# Mutations in a nanobody modelled against the Spo0A C-terminal domain

The target was the C-terminal domain of sporulation initiation factor Spo0A from unclassified Caudoviricetes.

Target sequence: MNNRDEIKQELIGLGFNVNSKGIAYFIDAIEYIKENTLEWETMTIYEFIAKKHNSTISRVERTMRFAIEPAIKNIQEKYRYYYKINTSKFLNLIRIQMI

Starting nanobody, numbered sequentially: QVQLQESGGGLVQAGESLRLSCAASGGRLTNYALGWFRQAPGKEREFVASIKDFGLGTYAMDFVKGRFTISRDNSKNTLYLQMNSLKPEDTAVYYCAAGNLLSRVRRPEEYDYWGQGTQVTVSS

The predicted pose of the binder on its target:
Amino acid sequence: MNNRDEIKQELIGLGFNVNSKGIAYFIDAIEYIKENTLEWETMTIYEFIAKKHNSTISRVERTMRFAIEPAIKNIQEKYRYYYKINTSKFLNLIRIQMI
Amino acid sequence: QVQLQESGGGLVQAGESLRLSCAASGGRLTNYALGWFRQAPGKEREFVASIKDFGLGTYAMDFVKGRFTISRDNSKNTLYLQMNSLKPEDTAVYYCAAGNLLSRVRRPEEYDYWGQGTQVTVSS
């Protein structure tokens, strides 16, 4: 796993806002995927982040959904995946590279 | 689209080290699966190592495992191959390549963009 700063810079390069709470949640999600590549669901990732940040699953989901919006076109180009991108699909595209 | 240029090759003695660089322009390396290949005279191009996005999924072939390390510096948009404990059988032209992040194969046909190559020669 690259350190958190490298993950953050890659996310900023995709269009994530550096000052958003959501970018921190995506960093946590990517670190989680590295450690749990075979047995995860998006809900499990939301639960992990919610516990870490003393928040709720609903707030985490909404925060990440808002944060990914400016990056969608760049994510589609990066993975050559030209269908709808949501949080779950983006995280799954990252996970696929681990297996 | 992305253009790749290798550098850092040369003549070294067995047991020495070299670091190869692959500078990219016209695109960001974080958008590609990246690999190093090598080709000795009279032989087919051989996969050496690969790296994918977010620093995930680094892999190196057994014949170089423990001696070669693939890495990437995103701020310089540059891919590296650190080559330690070099042997005469490592003598080859080394190529960097960029391909689809969702590919898992180690074949040259899976990579879309290639550098011109840099010669590495290891004398005994």

All structures and binding effects were computed, and none was tested by experiment.

Step 1. Asp112 to Glu, in the binder's CDR3, was predicted to improve binding. Both residues formed a salt bridge with target Arg80, so the longer side chain may simply have reached it more comfortably. This variant became the template, the best design so far and the basis for further mutations.

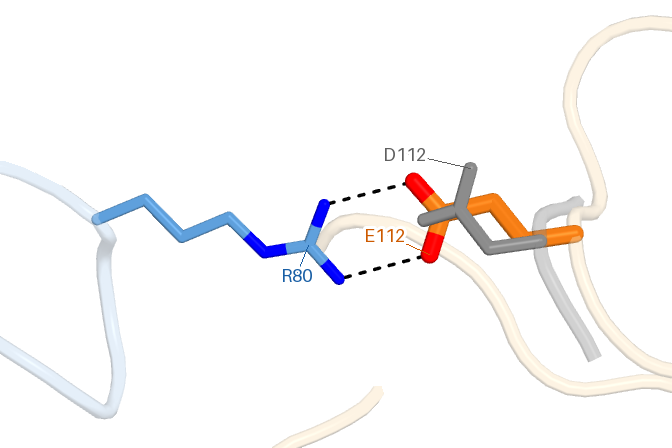
Asp112 to Glu beside target Arg80, with the old side chain gray, the new one orange and the target blue. Here and below, any dashes link polar atoms that lie close in one sampled model; a bond that most other predictions lack is treated as absent in the text.

Step 2. Asp53 to His in CDR2, with Leu101 to Trp in CDR3, made the modelled interaction much weaker. Asp53 had formed a salt bridge with target Lys78 and hydrogen bonds with target Tyr79 and Gln97, while Leu101 lay against the same lysine and tyrosine. The variant could not be placed reliably, and either ring may have crowded this patch.

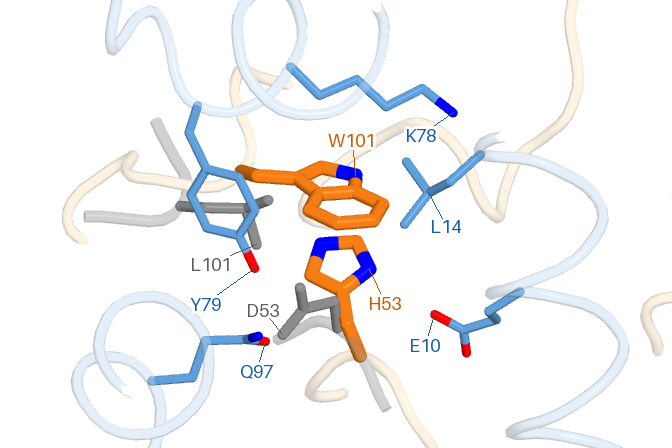
Asp53 to His and Leu101 to Trp near target Lys78, Tyr79 and Gln97.

Step 3. Tyr32 to His in CDR1, with Asp53 to Tyr, was predicted to impair binding severely. No dependable complex emerged. Tyr32 had only grazed target Arg80, so losing the polar contacts of Asp53 seemed the likelier cause.

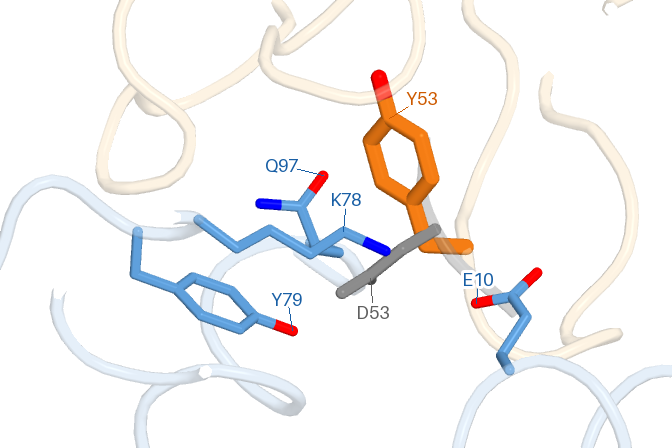
Asp53 to Tyr among target Glu10, Lys78, Tyr79 and Gln97.

Step 4. With Phe54 to Leu in CDR2 and Leu101 to Ile, the modelled interaction got stronger. Leu54 kept the backbone hydrogen bond to target Glu10 and the packing against target Leu11 and Ile94, but no longer reached target Ile7 or Ile30. Ile101 and its neighbour Leu102 gained contact with target Gln97, while binder Thr30, Lys52 and Leu56 lost some packing. A better CDR3 fit may have outweighed the losses, though neither mutation was isolated. Both entered the template.

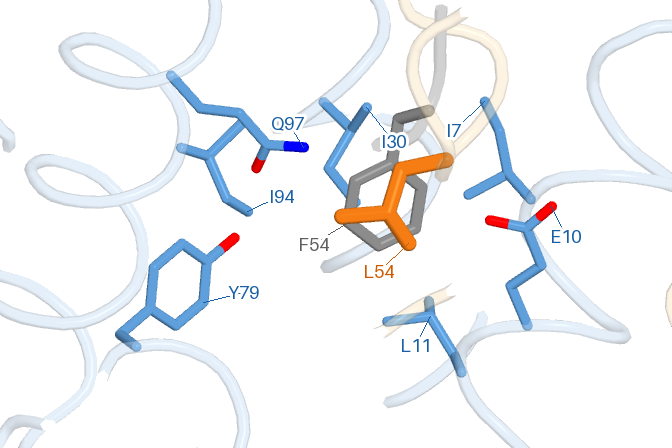
Phe54 to Leu amid target Ile7, Leu11, Ile30 and Ile94.

Step 5. Thr30 to Glu, in CDR1, greatly weakened the modelled interaction. The Thr30 backbone had hydrogen-bonded to target Lys78. The variant's position was uncertain, but nearby target Glu10 may have repelled the added carboxylate.

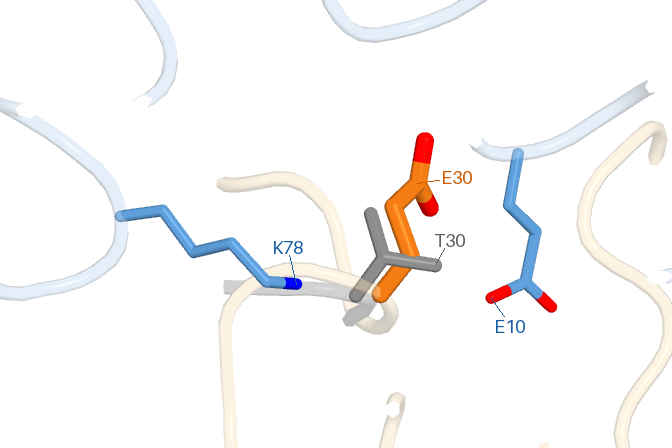
Thr30 to Glu, overlaid on the template's pose, with target Glu10 and Lys78.

Step 6. Combining Thr30 to Glu with Ile101 to Glu was predicted to impair binding sharply. No reliable arrangement was found. Ile101 had rested against target Lys78, Tyr79 and Gln97, where burying a charge could be costly, but Glu30 alone had already caused a large loss.

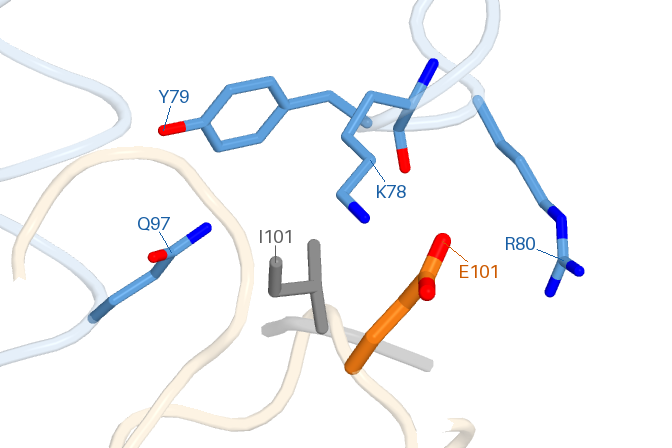
Ile101 to Glu near target Lys78, Tyr79, Arg80 and Gln97.

Step 7. Asp53 to Glu left the modelled interaction far weaker. Asp53 had paired with target Lys78 and hydrogen-bonded to target Gln97, while lying close to the like charge of target Glu10. The new contacts could not be assigned, but since the charge was conserved, the result suggested little room for extra length.

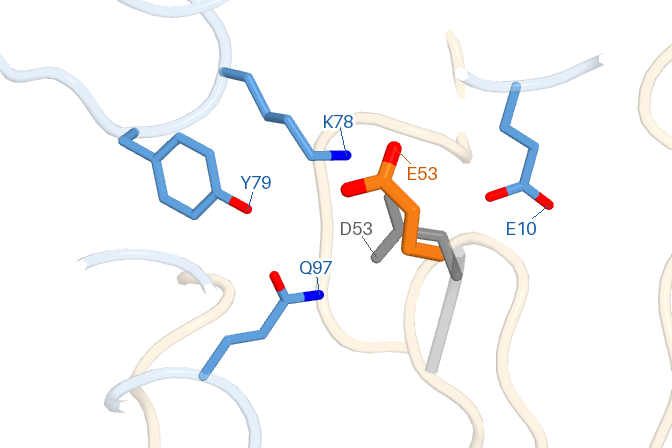
Asp53 to Glu, overlaid on the template's pose, with target Glu10, Lys78 and Gln97.

Step 8. Asn31 to Tyr in CDR1, with Ile101 to Glu, was predicted to impair binding heavily. Both original residues had leaned on target Lys78, and the variant had no well-defined placement. Added bulk, added charge or both could have disturbed that packing.

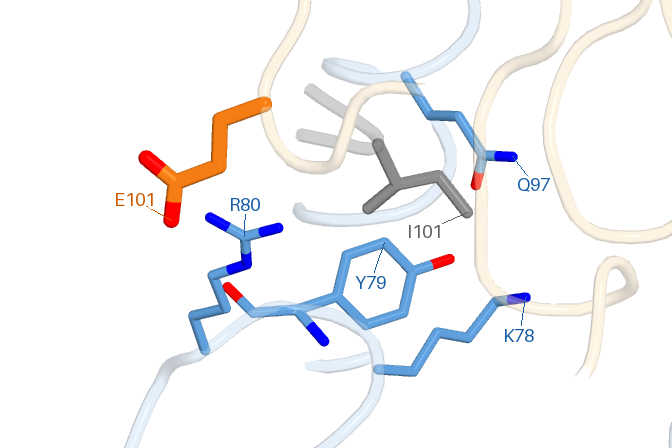
Ile101 to Glu, overlaid on the template's pose, with target Lys78, Tyr79 and Gln97.

Step 9. After Ile101 to Thr, the modelled interaction became much weaker. The binding geometry was unresolved. Threonine branches like isoleucine but is shorter and polar, which suggested that the surface formed by target Lys78, Tyr79 and Gln97 needed fuller hydrophobic cover.

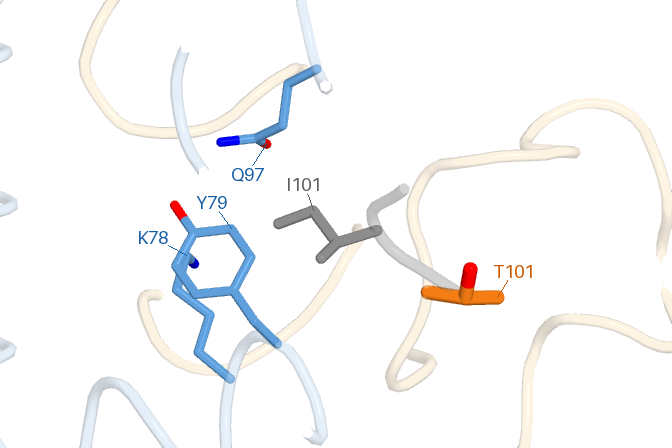
Ile101 to Thr facing target Lys78, Tyr79 and Gln97.

Step 10. Leu34 to Val in CDR1, with Leu54 to Phe, was predicted to impair binding. Binder residue 34 made no persistent target contact in either form. Phe54 regained target Ile7 and Ile30, and some neighbouring contacts returned, but framework Arg72 lost a salt bridge to target Glu6 and Leu102 left target Gln97. The ring may have shifted the binder at those contacts' expense.

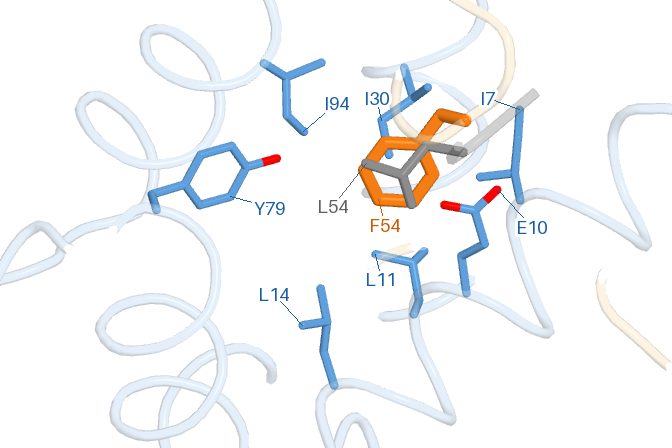
Leu54 to Phe amid target Ile7, Leu11, Ile30 and Ile94.

Step 11. Tyr32 to Trp made the modelled interaction weaker. Either ring only brushed target Arg80, so the contacts did not explain the difference.

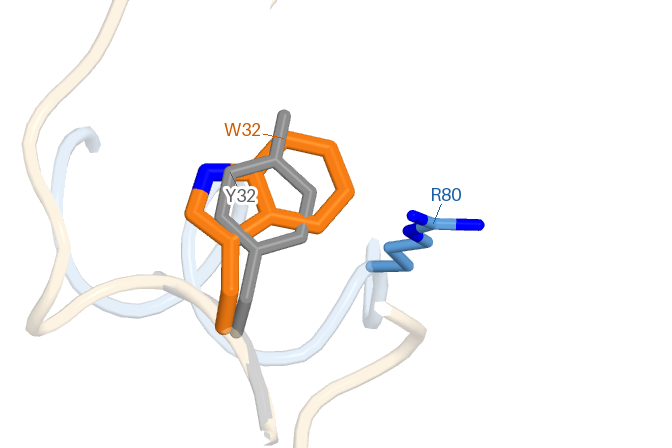
Tyr32 to Trp beside target Arg80.

Step 12. Leu34 to Val, with Asp53 to Ser, was predicted to improve binding. Ser53 replaced the salt bridge to target Lys78 with a hydrogen bond and kept the one to target Gln97, while binder Thr30 regained packing against target Glu10. Removing a negative charge near that glutamate plausibly helped. Val34 had no lasting target contact, although an indirect contribution remained possible. Both mutations joined the template.

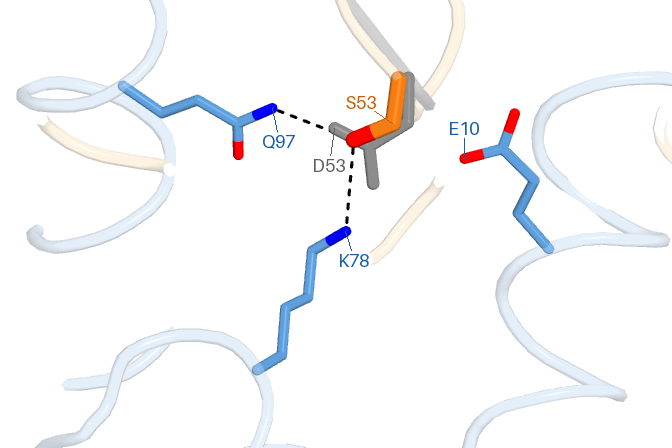
Asp53 to Ser among target Glu10, Lys78 and Gln97.

Step 13. With Gly99 to Phe and Leu102 to Ile, both in CDR3, the modelled interaction got far weaker. Gly99 had lain just within reach of target Arg80, and Leu102 had covered target Tyr79, Ile96 and Gln97. The new complex was too uncertain to interpret, but either the ring or the altered branching could have distorted the loop.

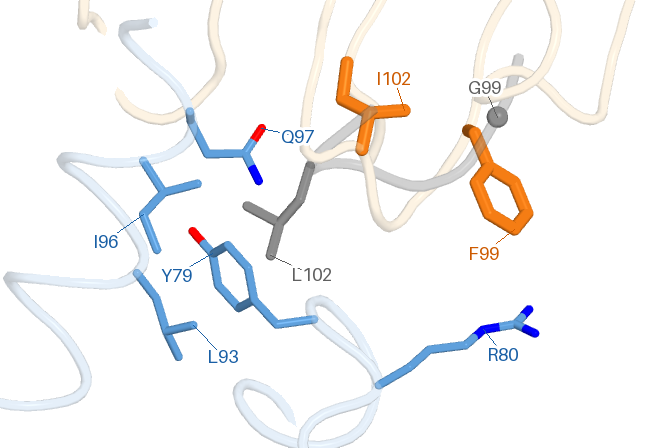
Gly99 to Phe and Leu102 to Ile near target Tyr79, Arg80, Ile96 and Gln97.

Step 14. Leu54 to Glu, with Asn100 to Gly in CDR3, was predicted to impair binding greatly. The variant found no convincing position. Glu54 would have brought a charge to hydrophobic target Leu11 and Ile94, beside the target's acidic Glu10, while Gly100 removed a side chain at the contact with target Arg80. Either could have accounted for the loss.

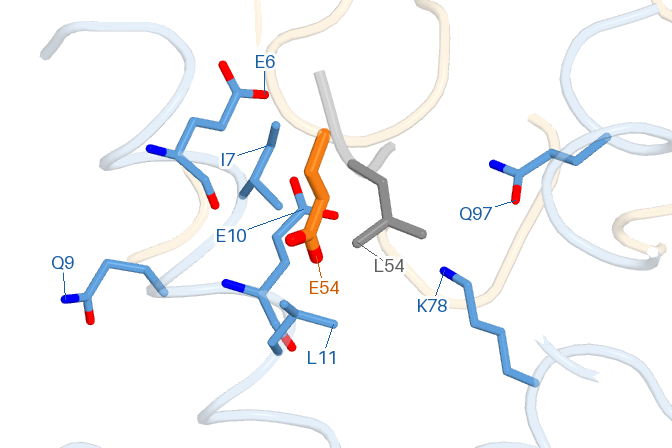
Leu54 to Glu, overlaid on the template's pose, with target Ile7, Glu10 and Leu11.

Step 15. Gly55 to Met, in CDR2, weakened the modelled interaction drastically. The Gly55 backbone had hydrogen-bonded to target Lys34, and no trustworthy structure was obtained after the mutation. The loop may have depended on glycine's small size or conformational freedom.

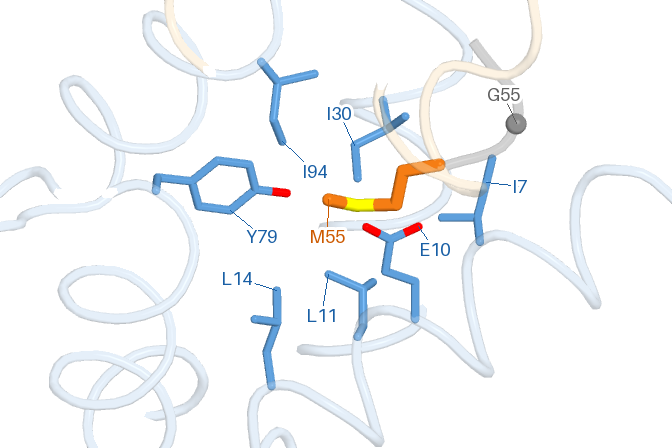
Gly55 to Met with target Ile7, Leu11, Ile30 and Ile94.

Step 16. Leu56 to Tyr, also in CDR2, was predicted to impair binding strongly. Leu56 had nestled against target Ile94, Gln97 and Met98. Although the variant's placement was unclear, a rigid ring with a polar tip probably fitted this largely nonpolar surface poorly.

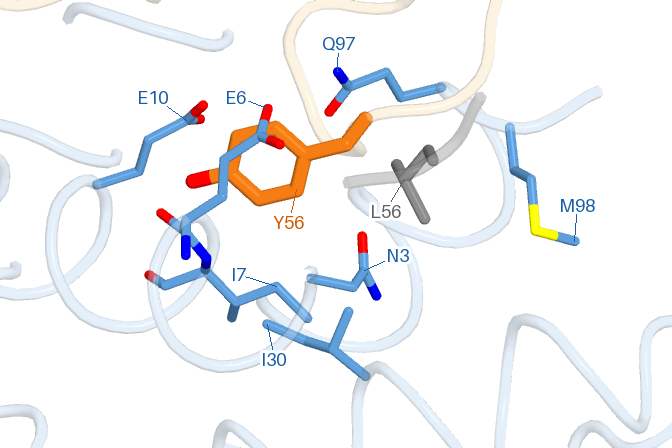
Leu56 to Tyr, overlaid on the template's pose, with target Ile30, Gln97 and Met98.

Step 17. Reverting Leu54 to Phe and Glu112 to Asp made the modelled interaction weaker. Phe54 again reached target Ile7 and Ile30, and binder Leu56 gained target Lys34, but Asp112 lost the salt bridge to target Arg80. This agreed with the advantage of the longer acid in step 1, though Phe54 may also have contributed.

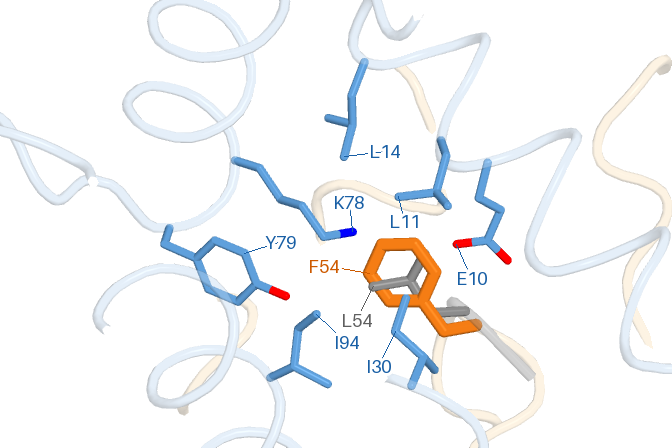
Leu54 to Phe near target Glu10, Leu11, Ile30 and Ile94.

Step 18. Leu54 to Phe, with Asn100 to Arg, was predicted to impair binding severely. Phe54 extended its packing as far as target Leu14 and Phe90, but binder Leu56 traded target Ile94 for Lys34, and Ile101 lost target Gln97. Arg100 stayed against target Arg80, bringing two positive charges together. Repulsion, shifted packing or both may have been responsible.

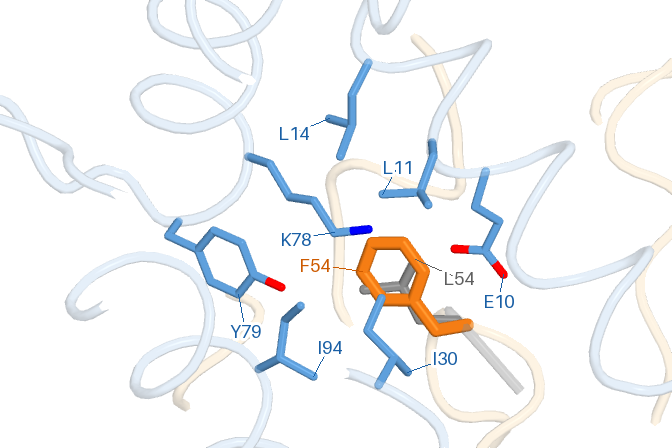
Leu54 to Phe with target Leu11, Leu14, Ile30 and Ile94.

The best design was the template from step 12, whose modelled interaction was far stronger than the starting nanobody's and whose interface was predicted with confidence. It carried Leu34 to Val, Asp53 to Ser, Phe54 to Leu, Leu101 to Ile and Asp112 to Glu.

Final sequence: QVQLQESGGGLVQAGESLRLSCAASGGRLTNYAVGWFRQAPGKEREFVASIKSLGLGTYAMDFVKGRFTISRDNSKNTLYLQMNSLKPEDTAVYYCAAGNILSRVRRPEEYEYWGQGTQVTVSS

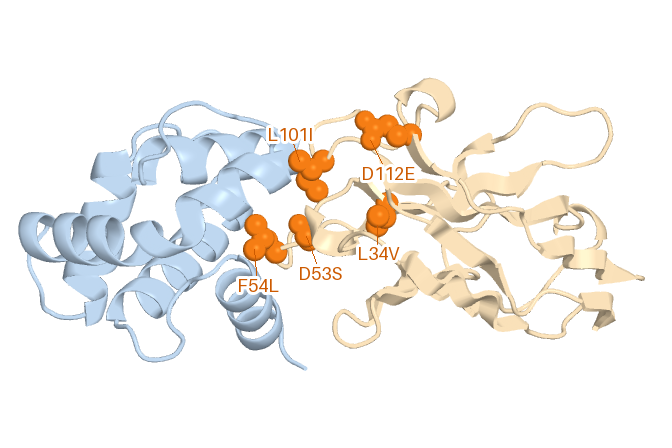
The final complex, with the target pale blue, the binder pale orange and the mutated side chains as orange spheres.

Overall, the predictions favored medium-sized aliphatic side chains at binder positions 54 and 56, against target Leu11, Ile94 and Met98, and at 101 and 102, around target Tyr79 and Gln97. They also favored a small, neutral hydrogen-bonding residue at binder position 53, glycine at 55, and an acid at 112 long enough to reach target Arg80. Binder Thr30 and Asn31 supported the contact with target Lys78, while framework Arg72 and Asn74, never varied, met the target's acidic Glu6 and Glu10 patch.

The predictions disfavored larger residues at binder positions 53, 55 and 56, glutamate at 30, tryptophan at 32 and polar residues at 101. Phenylalanine at 54 touched more of the target than leucine, yet every design that restored it, always alongside another mutation, was predicted to bind less well.